# Edits to a minibinder against an AsnC family regulator

The target is an AsnC family transcriptional regulator from Pseudomonadota, possibly a single domain of it: MDKFDQRILALLRKNARLSVTAIAREVNLSRSAVSDRIRQLETSGVITGYHAQVASPQKPVKAFLELFYGESRCEEFAEQMRAFPEIKRCSGISGETDMLVYIEADSMERLIEIRAAIEQYPKMQRVKTHMVMKEWAF

The starting design is a minibinder of 69 residues: GIELSPDELQQIAYVAAYFILLVQQYIATARAGNDPQRARNYREEAAERREDLIELIEMYIAEKRAANQ

Backbone model:
């Protein structure tokens, strides 16, 4: 990845809706060269995706679950977590906690349902829920 | 005076609702009597969430006082 690719990526990180023409002008390349580079960045997996930020009419309930199961079962439980679209991130971590699960739910009732389902998985020893009290964006 | 925003009050309500749930789960599990470790786990987590609720309220109050400085 060369300096042109790095500049294209920086521009797209700020505004993914920039036209190929606008990017080409900024980096002093032809439109075709920019288009080809973006396609290669996409196919190679350097650009992993594009997402819209959409306002929600209601603030979601956000929480982290700590999972304790004692054995190395991270792959097994990570696969089971796919059943819940509210689970946005799942991480096997070091220390006493075996897995940390981040949830965004539309209601407390839904958060409780997910927690209860996870708590009943075979070999699950304990689940602790931590409500997100404050966030900082960087 | 100190006035909490609707968002701050909503967050307090969420933490309080979860604390109440844990108390209910503790009572239900203790009454069934067939899993004393699960009952202890609910009781312990409820105590932690109670302290979180206090800490959250204190944090908001401290932020409001700093903003009034």
């Amino acid at each position: 990845m060369d300096k042109f690719d790095q500049r294209i990526l920086a521009l797209l990180r700020k505004n993914a809706r920039l036209s190929v023409t606008a990017i080409a002008r900024e980096v002093n390349l032809s439109r075709s060269a920019v288009s080809d580079r973006i396609r290669q960045l996409e196919t190679s997996g350097v650009i992993t995706g594009y997402h819209a930020q959409v306002a929600s009419p209601q603030k979601p309930v956000k929480a982290f679950l700590e999972l304790f199961y004692g054995e190395s079962r991270c792959e097994e439980f990570a696969e089971q977590m796919r059943a819940f679209p509210e689970i946005k991130r799942c991480s096997g971590i070091s220390g006493e906690t075996d897995m940390l699960v981040y949830i965004e739910a539309d209601s407390m009732e839904r958060l409780i349902e997910i927690r209860a389902a996870i708590e009943q998985y075979p070999k699950m020893q304990r689940v602790k829920t931590h409500m997100v009290m404050k966030e900082w964006a960087f | 005076g100190i006035e909490l925003s609707p968002d701050e009050l909503q967050q307090i309500a969420y933490v309080a609702a979860y604390f109440i749930l844990l108390v209910q789960q503790y009572i239900a599990t203790a009454r069934a009597g067939n899993d004393p470790q699960r009952a202890r786990n609910y009781r312990e987590e409820a105590a932690e969430r109670r302290e979180d609720l206090i800490e959250l309220i204190e944090m908001y109050i401290a932020e409001k006082r700093a903003a009034n400085q």

The site on the target combines a helix bearing Met108, Ile112, Arg115 and Glu119 with a strand running from Gln125 to Met131, which leads into a loop bearing Met133 and Lys134. The binder's first helix lies against the mostly hydrophobic side of this surface. Its second helix meets the charged residues and the strand backbone, then reaches the loop.

Every structure and outcome here is computed, with no experimental confirmation. Each step edits the baseline, meaning the best design so far.

## Step 1: Gln11 to Met, Asn41 to Tyr, Glu45 to Leu, Arg49 to Gln

These four edits seem to hurt predicted binding. In the baseline, binder Gln11 hydrogen-bonds to the backbone of target Val132, while Glu45 and Arg49 do the same at target Thr129. The variant cannot be placed reliably, so its contacts are unknown and no single edit takes the blame. The starting design stays.

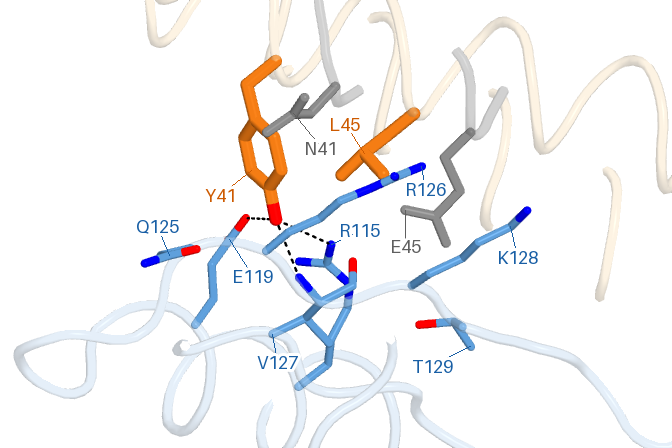
Asn41 to Tyr and Glu45 to Leu, with old side chains gray, new ones orange, and target residues including Arg115, Arg126 and Thr129 blue. Only one of the repeated predictions is pictured each time, with dashes for its possible hydrogen bonds; the text follows the consensus of the predictions, so the two can differ.

## Step 2: Tyr14 to Asn, Val15 to Phe

Incorporating this first-helix pair is predicted to boost affinity greatly. Asn14 keeps the tyrosine's contact with target Met108 but gives up target Val61. Where Val15 reaches only target Met131, Phe15 also reaches Met133, which gains contacts from binder Asp52 and Met59 as well. Flexible methionine side chains fit well around aromatic rings, a plausible source of the gain, though this step does not separate the edits. Both enter the baseline.

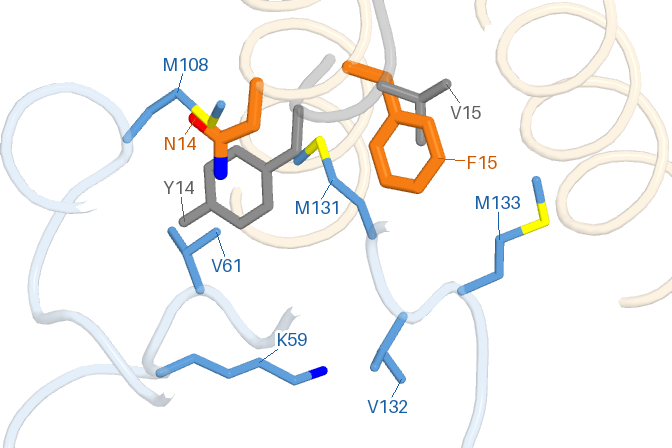
Tyr14 to Asn and Val15 to Phe, with target Val61, Met108, Met131 and Met133.

## Step 3: Phe15 to Ile, Tyr42 to Phe

The short version for this pair: worse predicted binding. Ile15 still touches target Met131 and Met133, but binder Met59 loses the latter. On the second helix, Phe42 lacks the hydroxyl that bonds to target Glu119 and only grazes that residue. Either the missing ring at 15 or the missing hydrogen bond could account for the drop. Neither edit is kept.

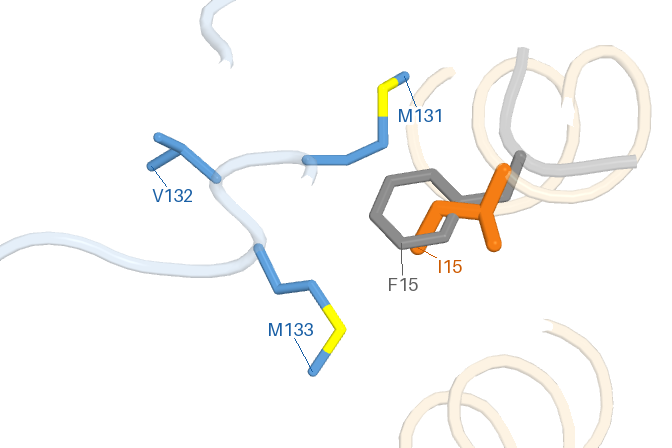
Phe15 to Ile, with target Met131, Val132 and Met133.

## Step 4: Asp52 to Val

With Asp52 to Val, the modelled interface is far worse than the baseline's. Both side chains rest against target Met133 from the second helix. Elsewhere, binder Arg49 gains a hydrogen bond to target His130, and binder Asn41 loses its backbone hydrogen bond with target Arg126. These small shifts do not explain so large a drop. Asp52 stays.

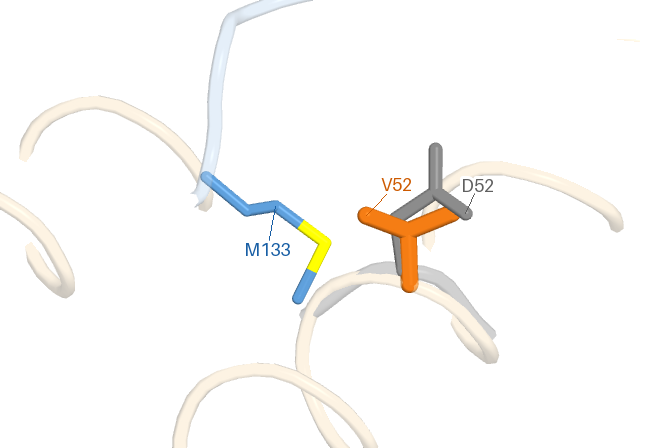
Asp52 to Val beside target Met133.

## Step 5: Glu44 to Ile, Glu45 to Arg

These neighbouring edits seem to hurt predicted binding severely. In the baseline, Glu44 forms a salt bridge with target Arg126, and Glu45 forms one with target Arg115 while lying against Lys128. The variant has no dependable placement. Removing two acids and adding a positive charge probably suits this basic patch poorly, and both edits are dropped.

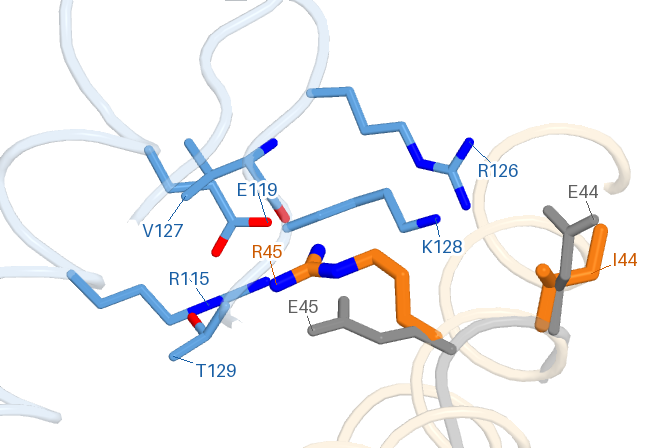
Glu44 to Ile and Glu45 to Arg, laid onto the earlier design's pose, with target Arg115, Arg126 and Lys128.

## Step 6: Gln11 to Glu, Tyr18 to Pro, Leu21 to Met, Asn41 to Lys

Incorporating these four is expected to reduce affinity sharply. Baseline Tyr18 lies against target Met108 and Met131 and hydrogen-bonds to target Arg115 and Thr129. Proline cannot supply those side-chain interactions and tends to disrupt a helix, while Lys41 would bring a like charge toward target Arg126. Both explanations are inferences, since the variant's position is uncertain. The baseline holds.

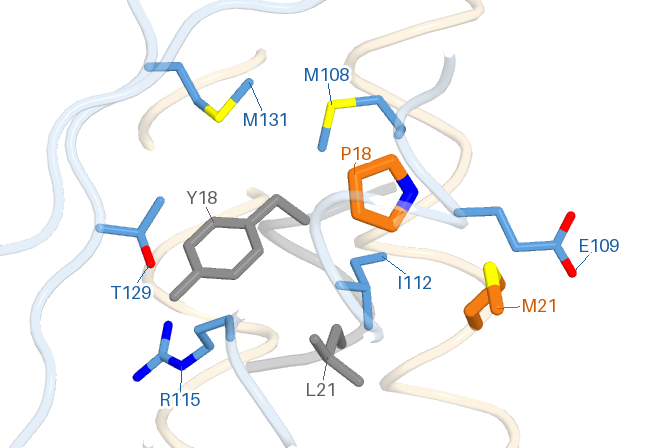
Tyr18 to Pro and Leu21 to Met, with target Met108, Ile112, Arg115 and Thr129.

## Step 7: Ala17 to Gly, Tyr18 to Lys

In short, this pair gives much worse predicted binding. Lys18 keeps contact with target Met108 and a hydrogen bond to Thr129, but loses Met131 and sets a positive charge near target Arg115. Gly17 loses the alanine's faint touch on target Met108. Charge repulsion and a helix loosened by glycine may both contribute. Neither edit is carried forward.

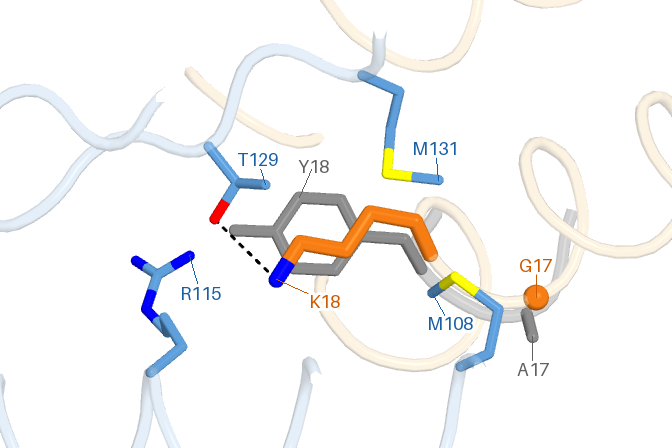
Ala17 to Gly and Tyr18 to Lys, with target Met108, Arg115, Thr129 and Met131.

## Step 8: Glu44 to Val, Arg49 to Lys

The computed interface for this pair falls below the baseline's. Lys49 preserves the hydrogen bond to the backbone of target Thr129, whereas Val44 gives up the salt bridge to target Arg126 and finds no lasting contact. Binder Asn41 also loses its backbone hydrogen bond with that arginine. A looser hold on Arg126 is the likelier cause, though it is not isolated. The baseline is unchanged.

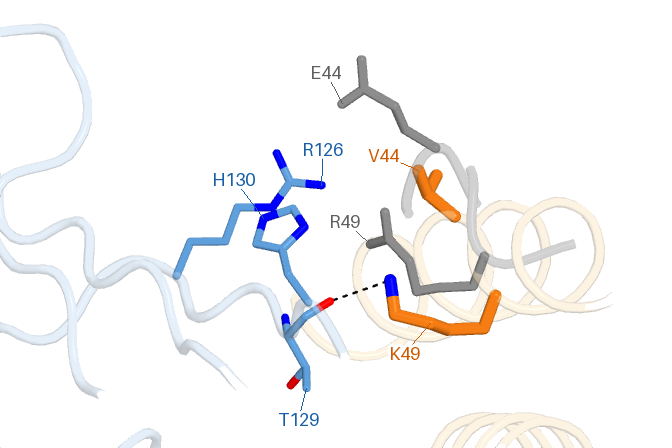
Glu44 to Val and Arg49 to Lys, with target Arg126, Thr129 and His130.

## Step 9: Arg38 to Lys, Asp52 to Ser

Together these second-helix edits seem not to matter for predicted binding. Lys38 loses the salt bridge to target Glu119, and Ser52 only brushes target Met133, while binder Asp7 gains a salt bridge with target Lys59. Either the lost contacts count for little or the new one offsets them. The edits are not adopted.

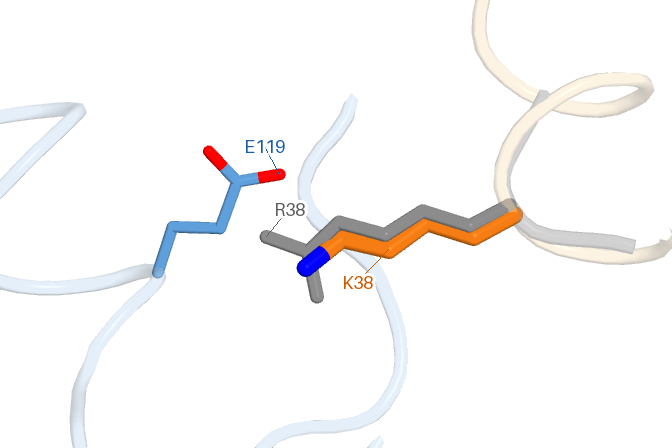
Arg38 to Lys beside target Glu119.

## Step 10: Phe15 to Met, Glu45 to His

Making both edits is predicted to reduce affinity greatly. Met15 removes the ring that spans target Met131 and Met133, and His45 lacks the negative charge that pairs with target Arg115. Each helix thus has a contact altered, which may be why no reliable bound arrangement emerges. Both edits are set aside.

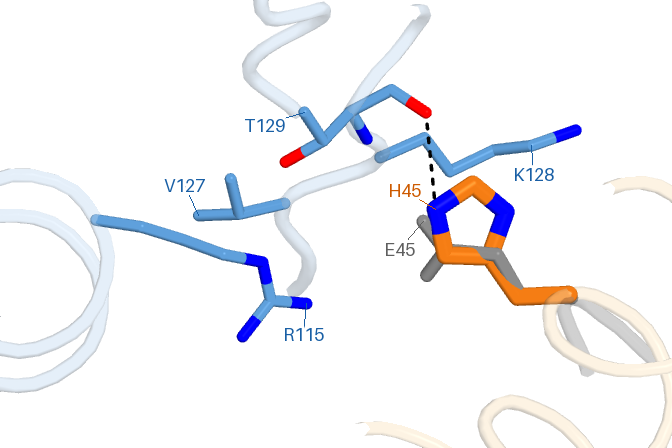
Glu45 to His, with target Arg115, Lys128 and Thr129.

## Step 11: Phe15 to Val

The short version for Phe15 to Val: binding is expected to be worse. The restored valine touches target Met131 but falls short of Met133. Binder Tyr18 also loses target Met131, and binder Asp52 loses target Met133. This single edit isolates the value of the phenylalanine, and suggests that its ring both covers the methionines and helps its neighbours pack. Phe15 stays.

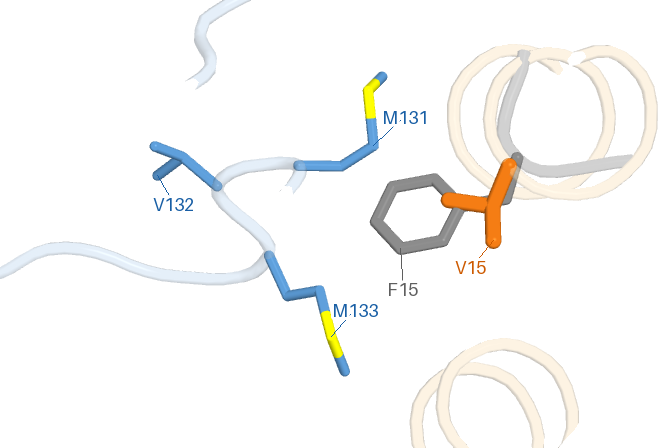
Phe15 to Val, with target Met131, Val132 and Met133.

## Step 12: Phe15 to Tyr, Glu45 to Ile

With this pair, the predicted interface is far poorer than the baseline's. Tyr15 adds a hydroxyl where phenylalanine meets the target's methionines. The Ile45 side chain can make neither the salt bridge to target Arg115 nor the hydrogen bond to target Thr129. The variant's placement is too uncertain to show which matters more, and neither edit is kept.

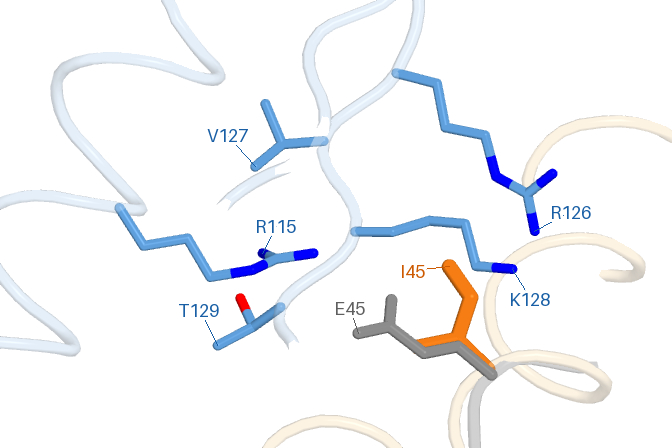
Glu45 to Ile, laid onto the earlier design's pose, with target Arg115, Lys128 and Thr129.

## Step 13: Leu22 to Phe, Glu45 to Trp

These two edits appear to hurt modelled binding badly. Baseline Leu22 only skims target Arg115, the salt-bridge partner of binder Glu45. The variant offers that arginine two bulky rings in place of a leucine and an acid, and cannot be placed with confidence. Each replacement of Glu45 so far shares this result, which points to the glutamate, although it never changes alone. The baseline stands.

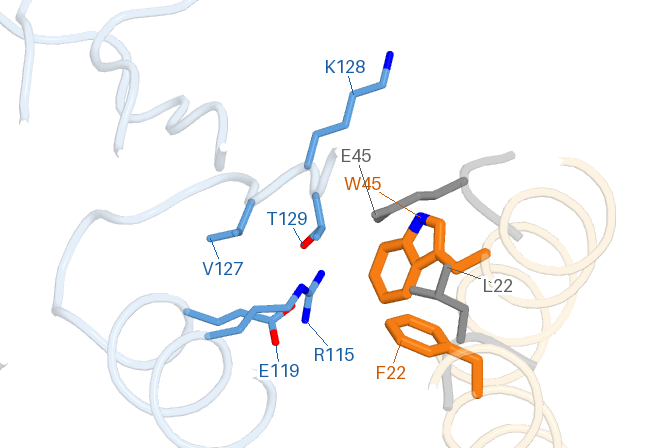
Leu22 to Phe and Glu45 to Trp, with target Arg115, Glu119, Lys128 and Thr129.

## Step 14: Tyr18 to Leu

Incorporating Tyr18 to Leu is predicted to boost affinity. Leucine keeps the packing against target Thr129 and Met131, but gives up target Met108 and the hydrogen bonds to Arg115 and Thr129. Binder Arg38 and Met59 lose their target contacts too, so the contacts alone do not explain the gain. A compact, helix-favoring side chain may fit here more easily, with no hydroxyl to bury. Leu18 joins the baseline.

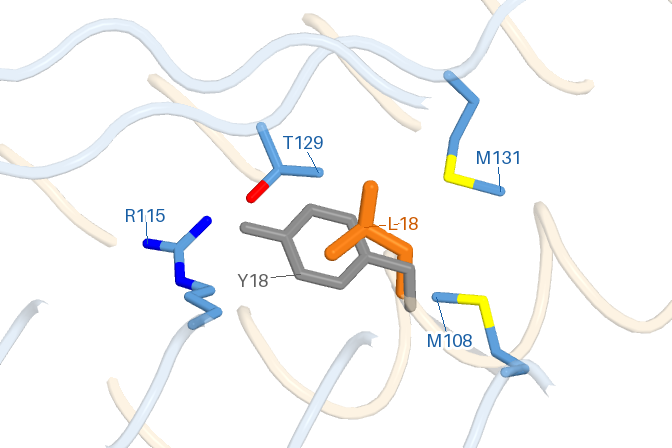
Tyr18 to Leu, with target Met108, Arg115, Thr129 and Met131.

## Step 15: Leu18 to Tyr, Tyr42 to Phe, Glu44 to Ala, Arg49 to Thr

In brief, these four give far worse predicted binding. Tyr18 recovers its hydrogen bonds, but the second helix sheds polar contacts: Phe42 cannot hydrogen-bond to target Glu119, Ala44 loses target Arg126, and Thr49 no longer reaches the backbone of target Thr129. These losses probably add to the cost of giving up Leu18. None of the edits is retained.

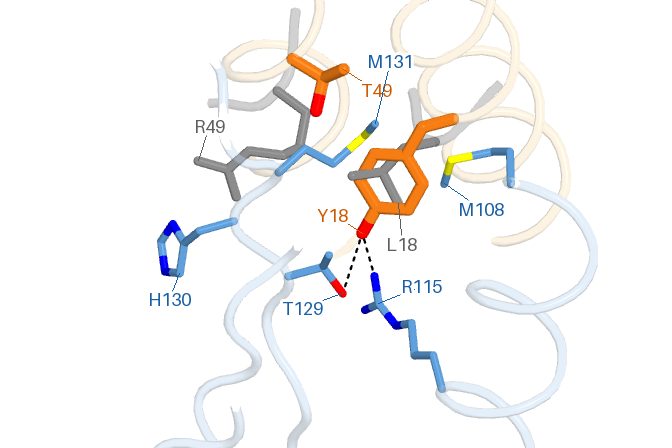
Leu18 to Tyr and Arg49 to Thr, with target Arg115, Thr129, His130 and Met131.

## Step 16: Asp7 to Glu, Leu21 to Tyr, Ile27 to Glu, Asn41 to Gln

The modelled interface for this set is better than the baseline's. Tyr21 keeps the leucine's contact with target Ile112, adds packing against Arg115 and hydrogen-bonds to Glu119. Nearby, binder Ala17 settles against target Met108. Glu7 loses the salt bridge to target Lys59, Gln41 still touches target Arg126 without the backbone hydrogen bond, and position 27 has no steady contact before or after.

Tyrosine suits a boundary between hydrophobic and charged surface, so it is a plausible contributor, but no variant tests it alone. All four edits enter the baseline.

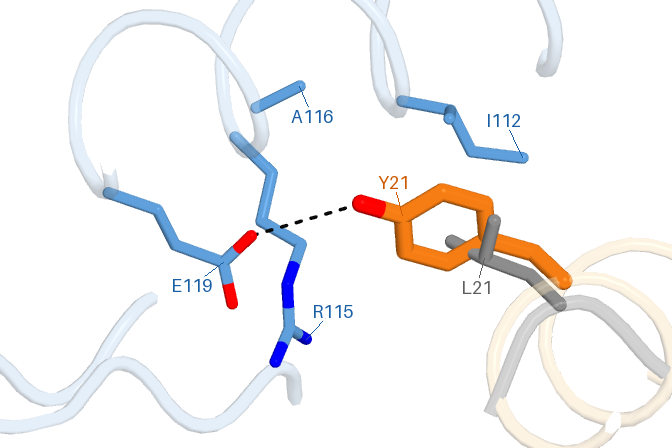
Leu21 to Tyr, with target Ile112, Arg115, Ala116 and Glu119.

## Step 17: Glu7 to Asn

Glu7 to Asn seems to make no difference to predicted binding. Both side chains sit near the beginning of the first helix and make only glancing contact with target Lys59, which suggests that the charge does little here. Glu7 remains.

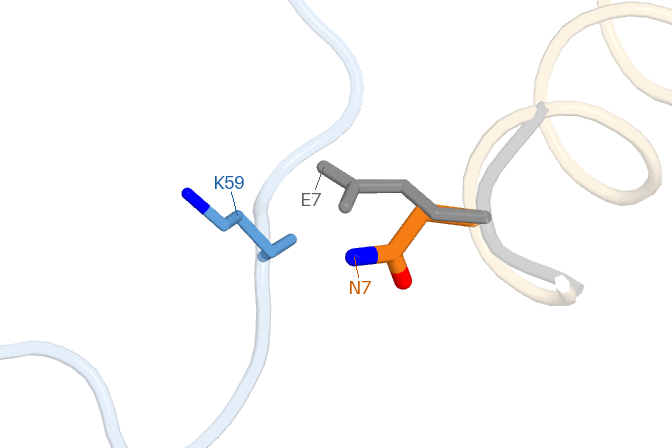
Glu7 to Asn beside target Lys59.

## Step 18: Gln41 to Asp

Incorporating Gln41 to Asp is expected to leave affinity about the same. Aspartate keeps the packing against target Arg126 and adds a salt bridge and a backbone hydrogen bond with it. The extra contacts bring no evident gain, perhaps because binder Glu44 already pairs with that arginine. Gln41 remains.

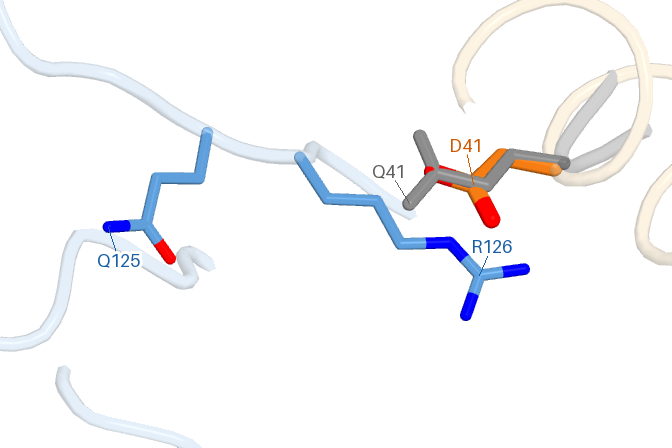
Gln41 to Asp, with target Gln125 and Arg126.

## The resulting design

The best design is the baseline set in step 16. It carries Asp7 to Glu, Tyr14 to Asn, Val15 to Phe, Tyr18 to Leu, Leu21 to Tyr, Ile27 to Glu and Asn41 to Gln. Its interface is predicted with confidence and ranks far above that of the start.

Its sequence is: GIELSPEELQQIANFAALFIYLVQQYEATARAGNDPQRARQYREEAAERREDLIELIEMYIAEKRAANQ

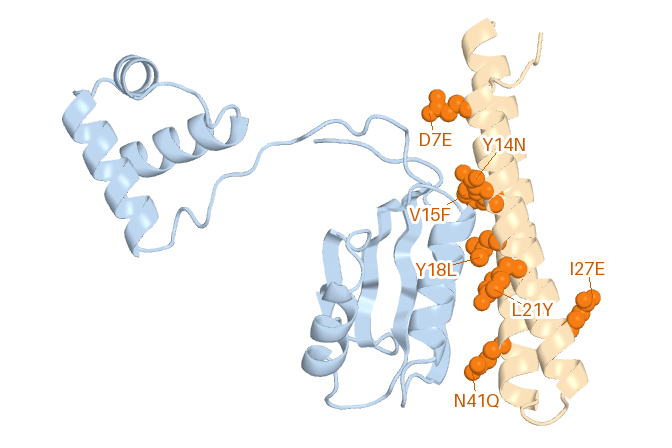
The whole final complex, with the target pale blue, the binder pale orange and side chains that differ from the start as orange spheres.

## What this target wants from a binder

On the binder's first helix, the predictions favor hydrophobic cover for the target's methionines. Phenylalanine at 15 spans target Met131 and Met133 and outperforms valine, while leucine at 18 outperforms tyrosine against target Thr129 and Met131. Both preferences rest on single edits. Tyrosine at 21, reaching from target Ile112 to Glu119, has support only as part of a group.

On the second helix, they favor polar partners: Glu45 for target Arg115 and the Thr129 backbone, Glu44 for target Arg126, the Tyr42 hydroxyl for target Glu119, and a long hydrogen-bond donor at 49. This evidence comes from combined edits and is most consistent for Glu45. The salt bridges from binder Glu48 and Glu63 to target Lys128 and Lys134 persist but are untested.

The predictions argue against replacing Glu45, against valine at 52 and, less directly, against proline or lysine at 18. Binder positions 7 and 41 tolerate the conservative polar swaps tried singly, and an added hydrogen bond or salt bridge does not by itself mean better predicted binding.